Reshaping a nanobody against a TNase-like domain

A loop tryptophan, with its broad ring and accessible backbone, was the landmark of this site on the TNase-like domain-containing protein from uncultured Dokdonia sp. All structures here were modeled, and the effects on binding are estimates that no experiment has tested.

Target sequence: MLFFMSTNVFALDIELRTYKNRVCYDGDTCYITIPVLPSRLKKMSVRILGIDTPEIRGKCPEEKNLALRARIFANKVFKEAKNIEYKNLRWGKYGGRLLSNVYLDGKLYSNLVIEKGLARPYDGGIKHGWCK

Starting nanobody, numbered sequentially rather than by an antibody scheme: QVQLQESGGGLVQAGGSLRLSCAASGTVDTSLYSGWYRQAPGKQREWVAGINENGKKYYADFVKGRFTISRDNAKNTVFLQMNSLKPEDTAVYYCNRVSLANLNRLLPWGKGTQVTVSS

Computed backbone of the complex, before any changes:
Amino acid sequence: MLFFMSTNVFALDIELRTYKNRVCYDGDTCYITIPVLPSRLKKMSVRILGIDTPEIRGKCPEEKNLALRARIFANKVFKEAKNIEYKNLRWGKYGGRLLSNVYLDGKLYSNLVIEKGLARPYDGGIKHGWCK
Amino acid sequence: QVQLQESGGGLVQAGGSLRLSCAASGTVDTSLYSGWYRQAPGKQREWVAGINENGKKYYADFVKGRFTISRDNAKNTVFLQMNSLKPEDTAVYYCNRVSLANLNRLLPWGKGTQVTVSS
């Protein structure tokens, strides 16, 4: 049992969470736990800032295939990372998920997934399709 | 460097009301999350209510409808309005915050404020 005596501030614990054998639903949304939050709020999804990825339930075969590749890539690199840093963490508009930049072993994940051709830069404007 | 101070507790008869305050000393940006907790003698600390940075409010099932959490960002203060108090609400009440300014930092617990509800 750890005693918290005269502590000023500790780093916020953010833990990668597994759901249905994945840590990420798709290329831009991953599962986390923030243990300090109450049980109603501690199990969260985090949306990766700055990117858009294809949808798992996309409209065309090309989008669906890219979405599966993005999901596989995200799950691989998140599970392999030894150190995950969450920066610019904030609540999404409706309060049902968090938004964040994420660094995996010092590398910005959004750059990694864009370089693989599995995501596009996105700043909240009009989303472009993934189908021809 | 930031400290939390709870106040507003006291002795009240069942059915009465109290308003608790949680003031932060020092410079603190908007909190990602602020919460009220309570601990009765011989029991574990339990969550009562919370408010996120967007103002969405959350309540434990046992206090929903009787208590209201609110926030005054200009005064860096979070409140818990407690109505229709029952003897089982007797506890030391604590607040906690997760600061946006230091996203990896949990602010320490305050000393708490005693609420005693007599039958």

At the start, the binder's CDR1 and CDR2 gathered around target W91. Binder Y33, W47 and Y58 covered the patch formed by target L37, P38 and L41, while binder D61 made a salt bridge with target R40. CDR3 ran alongside target F10 and L12, pairing backbone to backbone.

The first round combined L32I in CDR1 with N52H in CDR2. L32 had rested against target R90 and W91, bonding to the latter through its backbone, and N52 also touched that tryptophan. The substitutions were predicted to be roughly neutral for affinity and were not kept. In a shifted pose, I32 still met target W91 and H52 added target L41 and M44, but hydrogen bonds to the tryptophan loop disappeared. The new packing may have offset that loss.

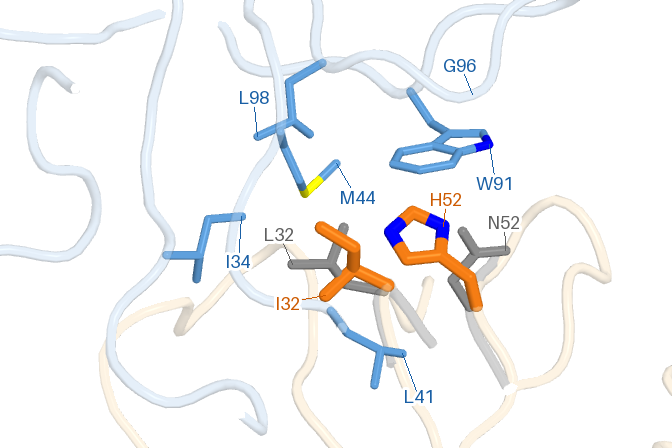
L32I and N52H near target L41, M44 and W91, with the old binder laid onto the new pose, old side chains gray, new ones orange and target residues blue. Here and below, any dashes link polar atoms that lie close in one sampled model; a bond that most other predictions lack is treated as absent in the text.

Next came N54T and R105N. N54 had bonded to the backbone of target G92, and R105 in CDR3 lay against target V9. The computed verdict was essentially unchanged binding, so the starting sequence remained the working design. The pose moved, with T54 leaning on target W91 and N105 only grazing target V36. Again, hydrophobic contacts gained elsewhere seemed to balance lost hydrogen bonds.

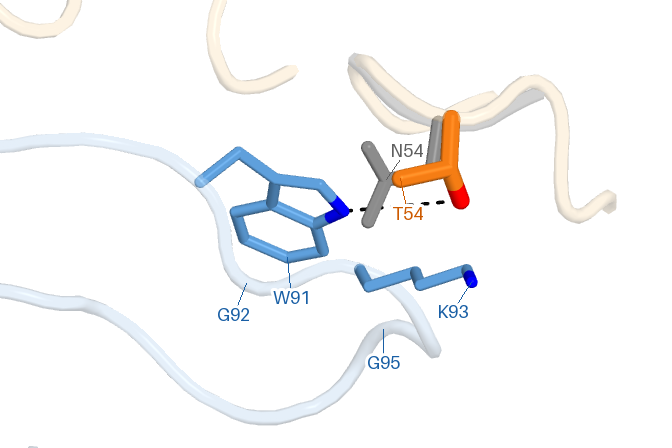
N54T beside target W91 and G92, with the old binder superimposed on the new pose.

Round three paired L32S, at the leucine against target R90 and W91, with S99D, at a CDR3 position without a lasting contact. Predicted binding improved, and both mutations entered the working design. S32 kept only the backbone bond to target W91, and the binder resettled with L100 on target L89 and W91, and L103 on target I14. A smaller residue may have made room for CDR3, although an indirect effect of D99, still without a steady partner, could not be excluded.

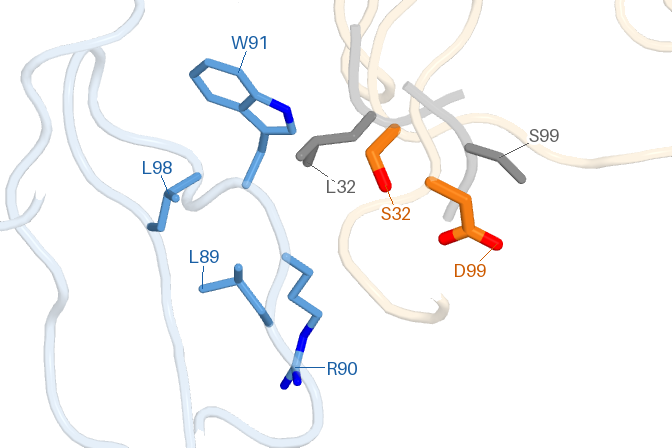
L32S and S99D with target L89, R90 and W91.

Y58I and L100I followed. Y58 in CDR2 had covered target L41, and L100 sat among target I34, L89 and W91. The modeled outcome was a steep decline in binding, and the pair was dropped. The complex could not be placed reliably, so there were no new contacts to interpret. Losing the aromatic ring or moving the leucine's branch could each have spoiled the fit.

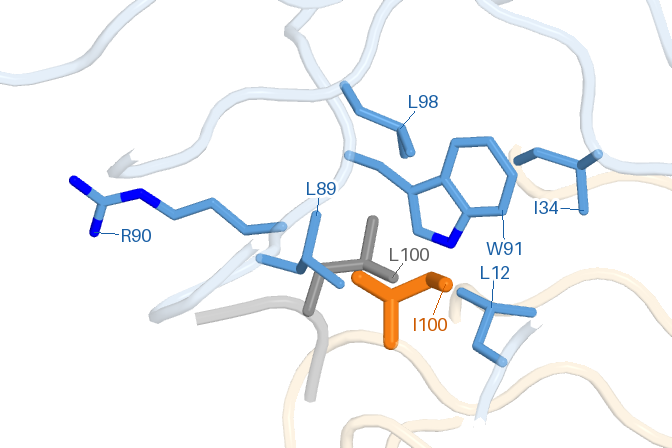
L100I amid target I34, L89, W91 and L98.

Round five introduced N52Y, at the asparagine on target W91, and V98L, at the CDR3 valine on target V36 and L37. This variant was predicted to be strongly affinity-reducing and was set aside. No trustworthy pose emerged. Both mutations enlarged residues already touching the target, which made crowding a plausible but unconfirmed cause.

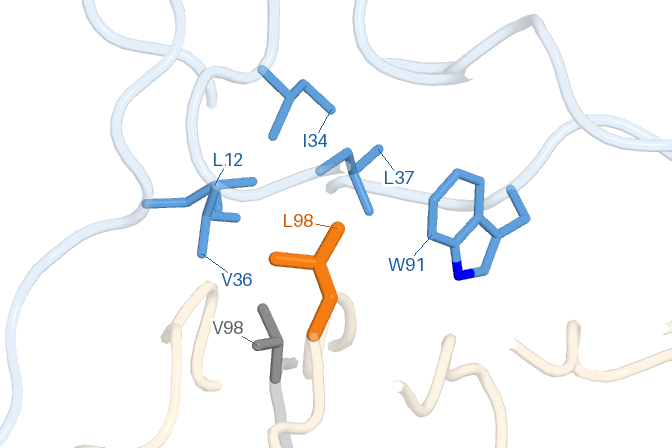
V98L near target L12, V36 and L37.

S32T and Y33H altered neighbors in CDR1, where S32 bonded to target W91 and Y33 spanned target L37, P38 and L41. The substitutions sharply reduced predicted affinity and were discarded. The binding geometry was again uncertain. A smaller, more polar histidine might cover that hydrophobic patch poorly, though the threonine could also have contributed.

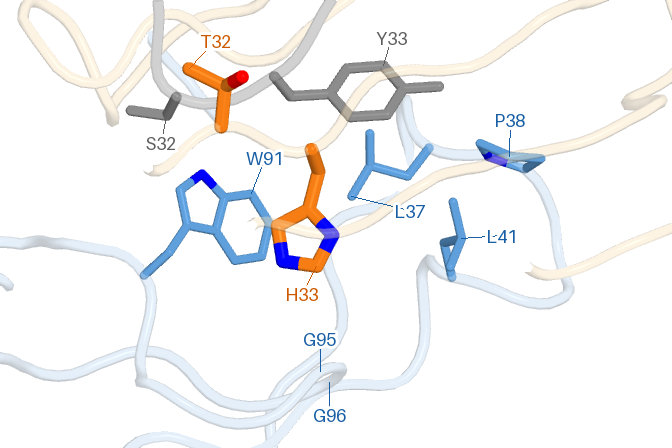
S32T and Y33H with target L37, P38, L41 and W91.

Round seven joined Y59F to L100I. Y59 had used its backbone to bond to target R40, while L100 touched target I34, L89 and W91. The verdict was much weaker predicted binding, and the working design stood. F59 preserved the bond, whereas I100 left target I34 and picked up target R90 and L98. Since both pairs containing L100I fared badly, suspicion fell on branching close to the backbone there, although it was never tested alone.

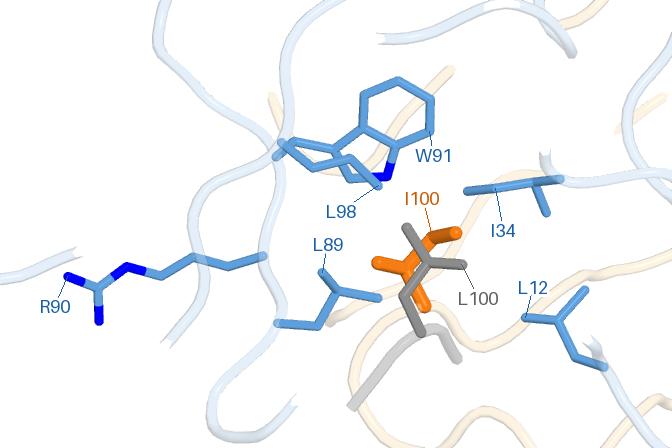
L100I with target I34, L89, R90, W91 and L98.

Y33L and L103F then replaced the tyrosine over target L37, P38 and L41 and the leucine on target I14. Modeled binding suffered, and neither was retained. L33 gave up target L37 while reaching target W91, and F103 merely brushed target L12. Both positions had lost a hydrophobic partner, suggesting that shape mattered as well as greasiness.

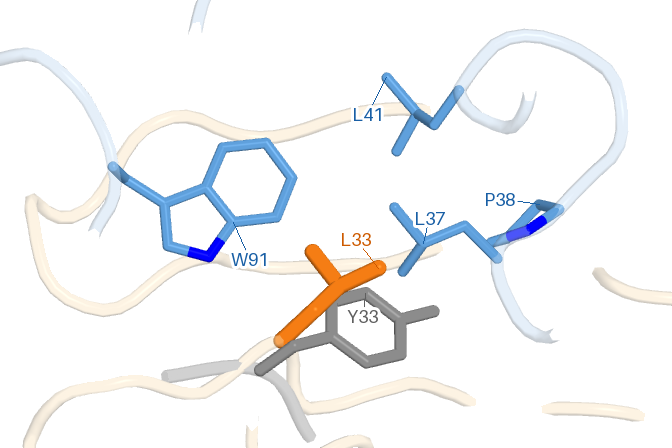
Y33L among target L37, P38, L41 and W91.

Round nine made the mutations V28T in CDR1 and N104R in CDR3, at positions that then had no persistent contact. The predicted outcome was an improvement, and both were carried forward. T28 remained off the interface, but R104 lay against target V9 in a shifted pose. Binder A101 and L103 gained backbone pairing with target L89 and L12, respectively, as L103 left target I14. Arginine's long aliphatic stem can pack against a valine and may have helped reseat CDR3, though the threonine's share was unknown.

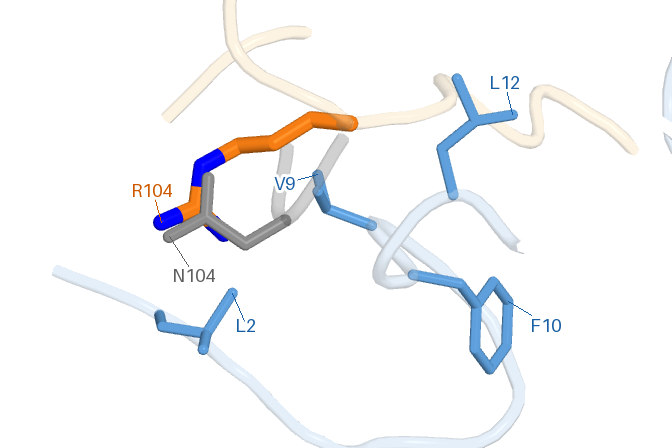
N104R near target V9, F10 and L12, with the old binder laid onto the new pose.

T30S and N52D changed a CDR1 residue with no regular partner and the asparagine on target W91. The variant was computed to be strongly affinity-reducing and was not adopted. S30 stayed free and D52 still touched the tryptophan. New hydrogen bonds formed to that loop, but binder A101 and L107 lost their backbone pairing with target L89 and N8. That loss, or the cost of partly burying a charge beside the ring, might explain the decline.

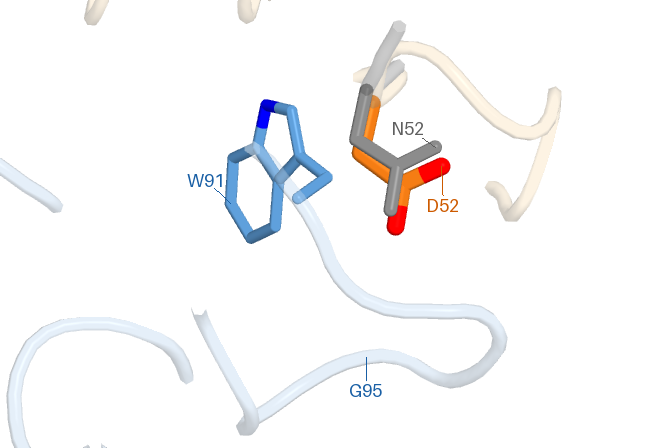
N52D beside target W91 and G95.

Round eleven tried N52M and V98I, where N52 met target W91 and V98 met target L12 and V36. The substitutions greatly lowered expected affinity and were rejected. Both new residues kept those contacts, and I98 added target L37, yet binder S32, E53 and N54 lost their hydrogen bonds to target W91 and G92. Extra bulk may have nudged these polar partners out of alignment.

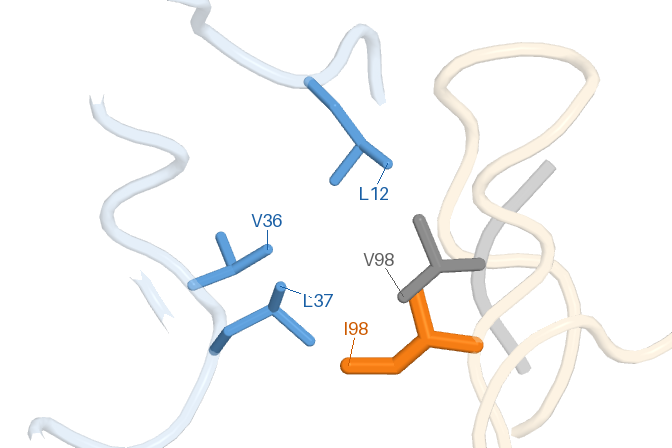
V98I against target L12, V36 and L37.

S32Y came next, with E53K in CDR2. S32 had bonded to target W91, while E53 lay on target R90 and W91 and bonded to the tryptophan's backbone. The computed verdict was greatly reduced binding, leaving the working design unchanged. Neither Y32 nor K53 held a stable contact, and binder A101 lost its bond to target L89. The tyrosine may have been too large, and the lysine may have been repelled by target R90.

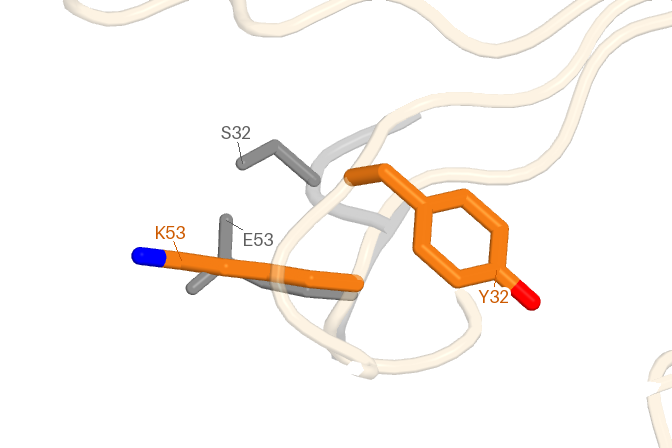
S32Y and E53K, with the old binder laid onto the new pose and no target residue near enough to draw.

Round thirteen combined E53T, at that same glutamate on target R90 and W91, with R105L. By then R105 paired with the backbone of target F10 and rested on target V36. Predicted binding improved, and both joined the working design. L105 kept the arginine's contacts, plausibly suiting that nonpolar surface better without a charge. T53 scarcely reached target W91, but binder S31 now bonded to that residue's backbone and leaned on target R90, and binder N54 settled against the tryptophan. These gains apparently outweighed the loss of contacts from V98 to target V36 and from A101 to the backbone of target L89.

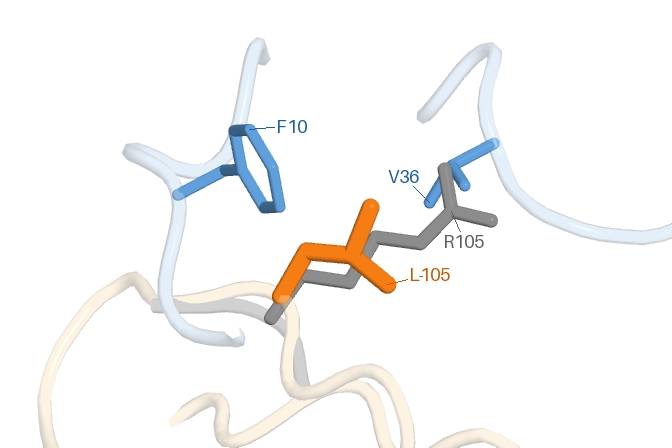
R105L beside target F10 and V36.

N54S and L103F were then introduced. N54 had touched target W91 and bonded to target G92, while L103 paired with target L12 and lay on target L89. The outcome was a large predicted decline, and both were left behind. S54 kept its bond but lost the tryptophan, and F103 added target I14 and Y86. The contacts did not readily explain so large a drop, though L103F had also accompanied the decline in round eight.

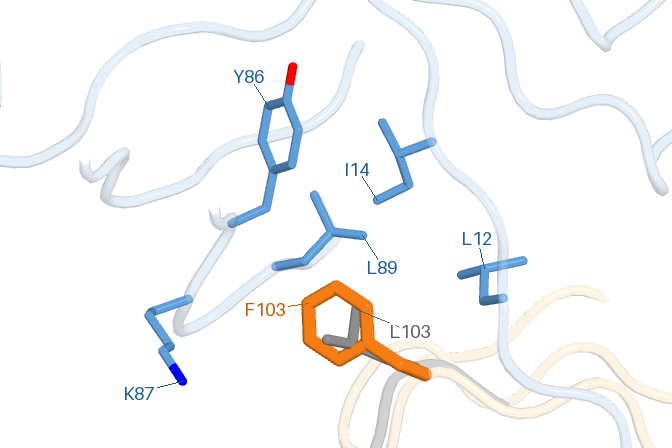
L103F among target L12, I14, Y86 and L89.

Round fifteen brought S31G and A101G. S31 had engaged target R90 and the backbone of target W91, whereas A101 only skimmed target L89. This variant was modeled as strongly affinity-reducing and was not kept. G101 made a backbone bond to target L89, but G31 lost the serine's contacts and binder N54 came off the tryptophan. Glycines may also have made both loops more costly to order.

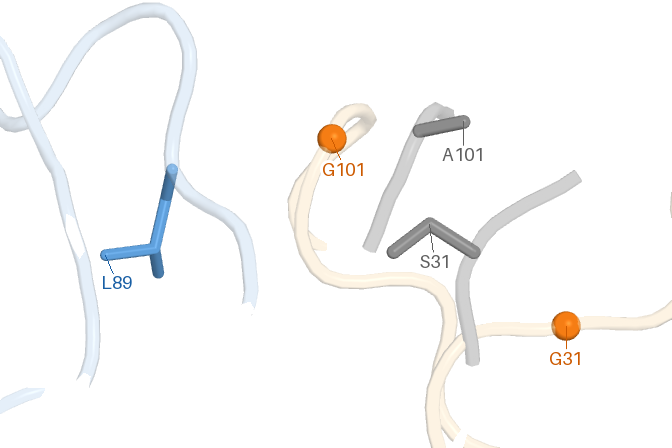
S31G and A101G with target L89, the old binder superimposed on the new pose.

S32Y was also tried with L107D in CDR3. S32 had bonded to target W91, and L107 paired with the backbone of target N8 while resting on target F10. The substitutions cut predicted affinity severely and were discarded. Y32 again found no steady partner, and neighboring S31 lost its hold. D107 kept the leucine's contacts and bonded further to target N8, but a carboxylate was probably a poor neighbor for a phenyl ring.

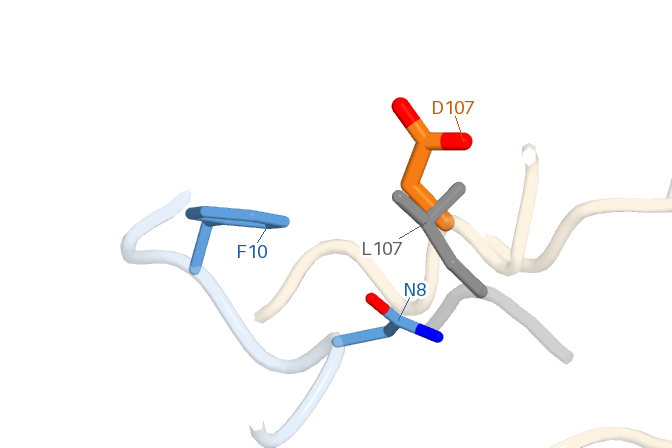
L107D beside target N8 and F10.

The best design overall was that of round thirteen, carrying V28T, L32S, E53T, S99D, N104R and R105L. It was predicted to bind far better than the start, with a confidently modeled interface.

Final sequence: QVQLQESGGGLVQAGGSLRLSCAASGTTDTSSYSGWYRQAPGKQREWVAGINTNGKKYYADFVKGRFTISRDNAKNTVFLQMNSLKPEDTAVYYCNRVDLANLRLLLPWGKGTQVTVSS

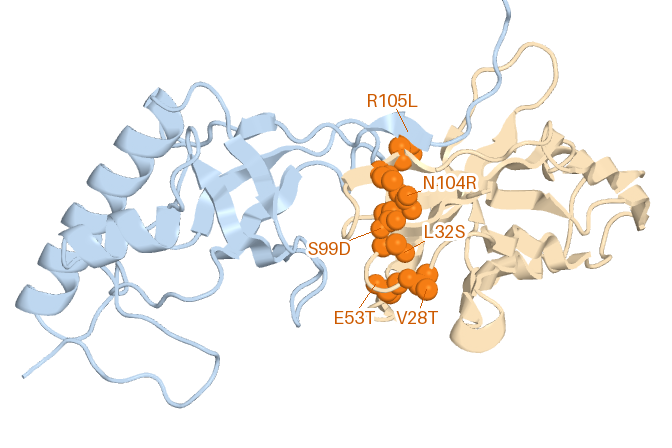
The whole final complex, with the target pale blue, the binder pale orange and side chains that differ from the start as orange spheres.

Taken together, the predictions favored small polar binder residues around target W91, namely S31, S32, N52, T53 and N54. They favored keeping aromatic Y33 and Y58 over the patch at target L37, P38 and L41, flanked by binder W47 and the D61 salt bridge, neither of which was varied. In CDR3 they favored backbone pairing with target N8, F10 and L12, supported by binder V98, R104 and leucines at 100, 103, 105 and 107.

Because mutations came in pairs, the cautions were less certain for any one position. The predictions disfavored binders carrying tyrosine at 32, histidine or leucine at 33, aspartate, methionine or tyrosine at 52, lysine at 53, larger residues at 98 or 103, isoleucine at 100, glycines at 31 and 101, or aspartate at 107. Added bulk seemed to count for less than side chains that let the binder lie close along the target's backbone.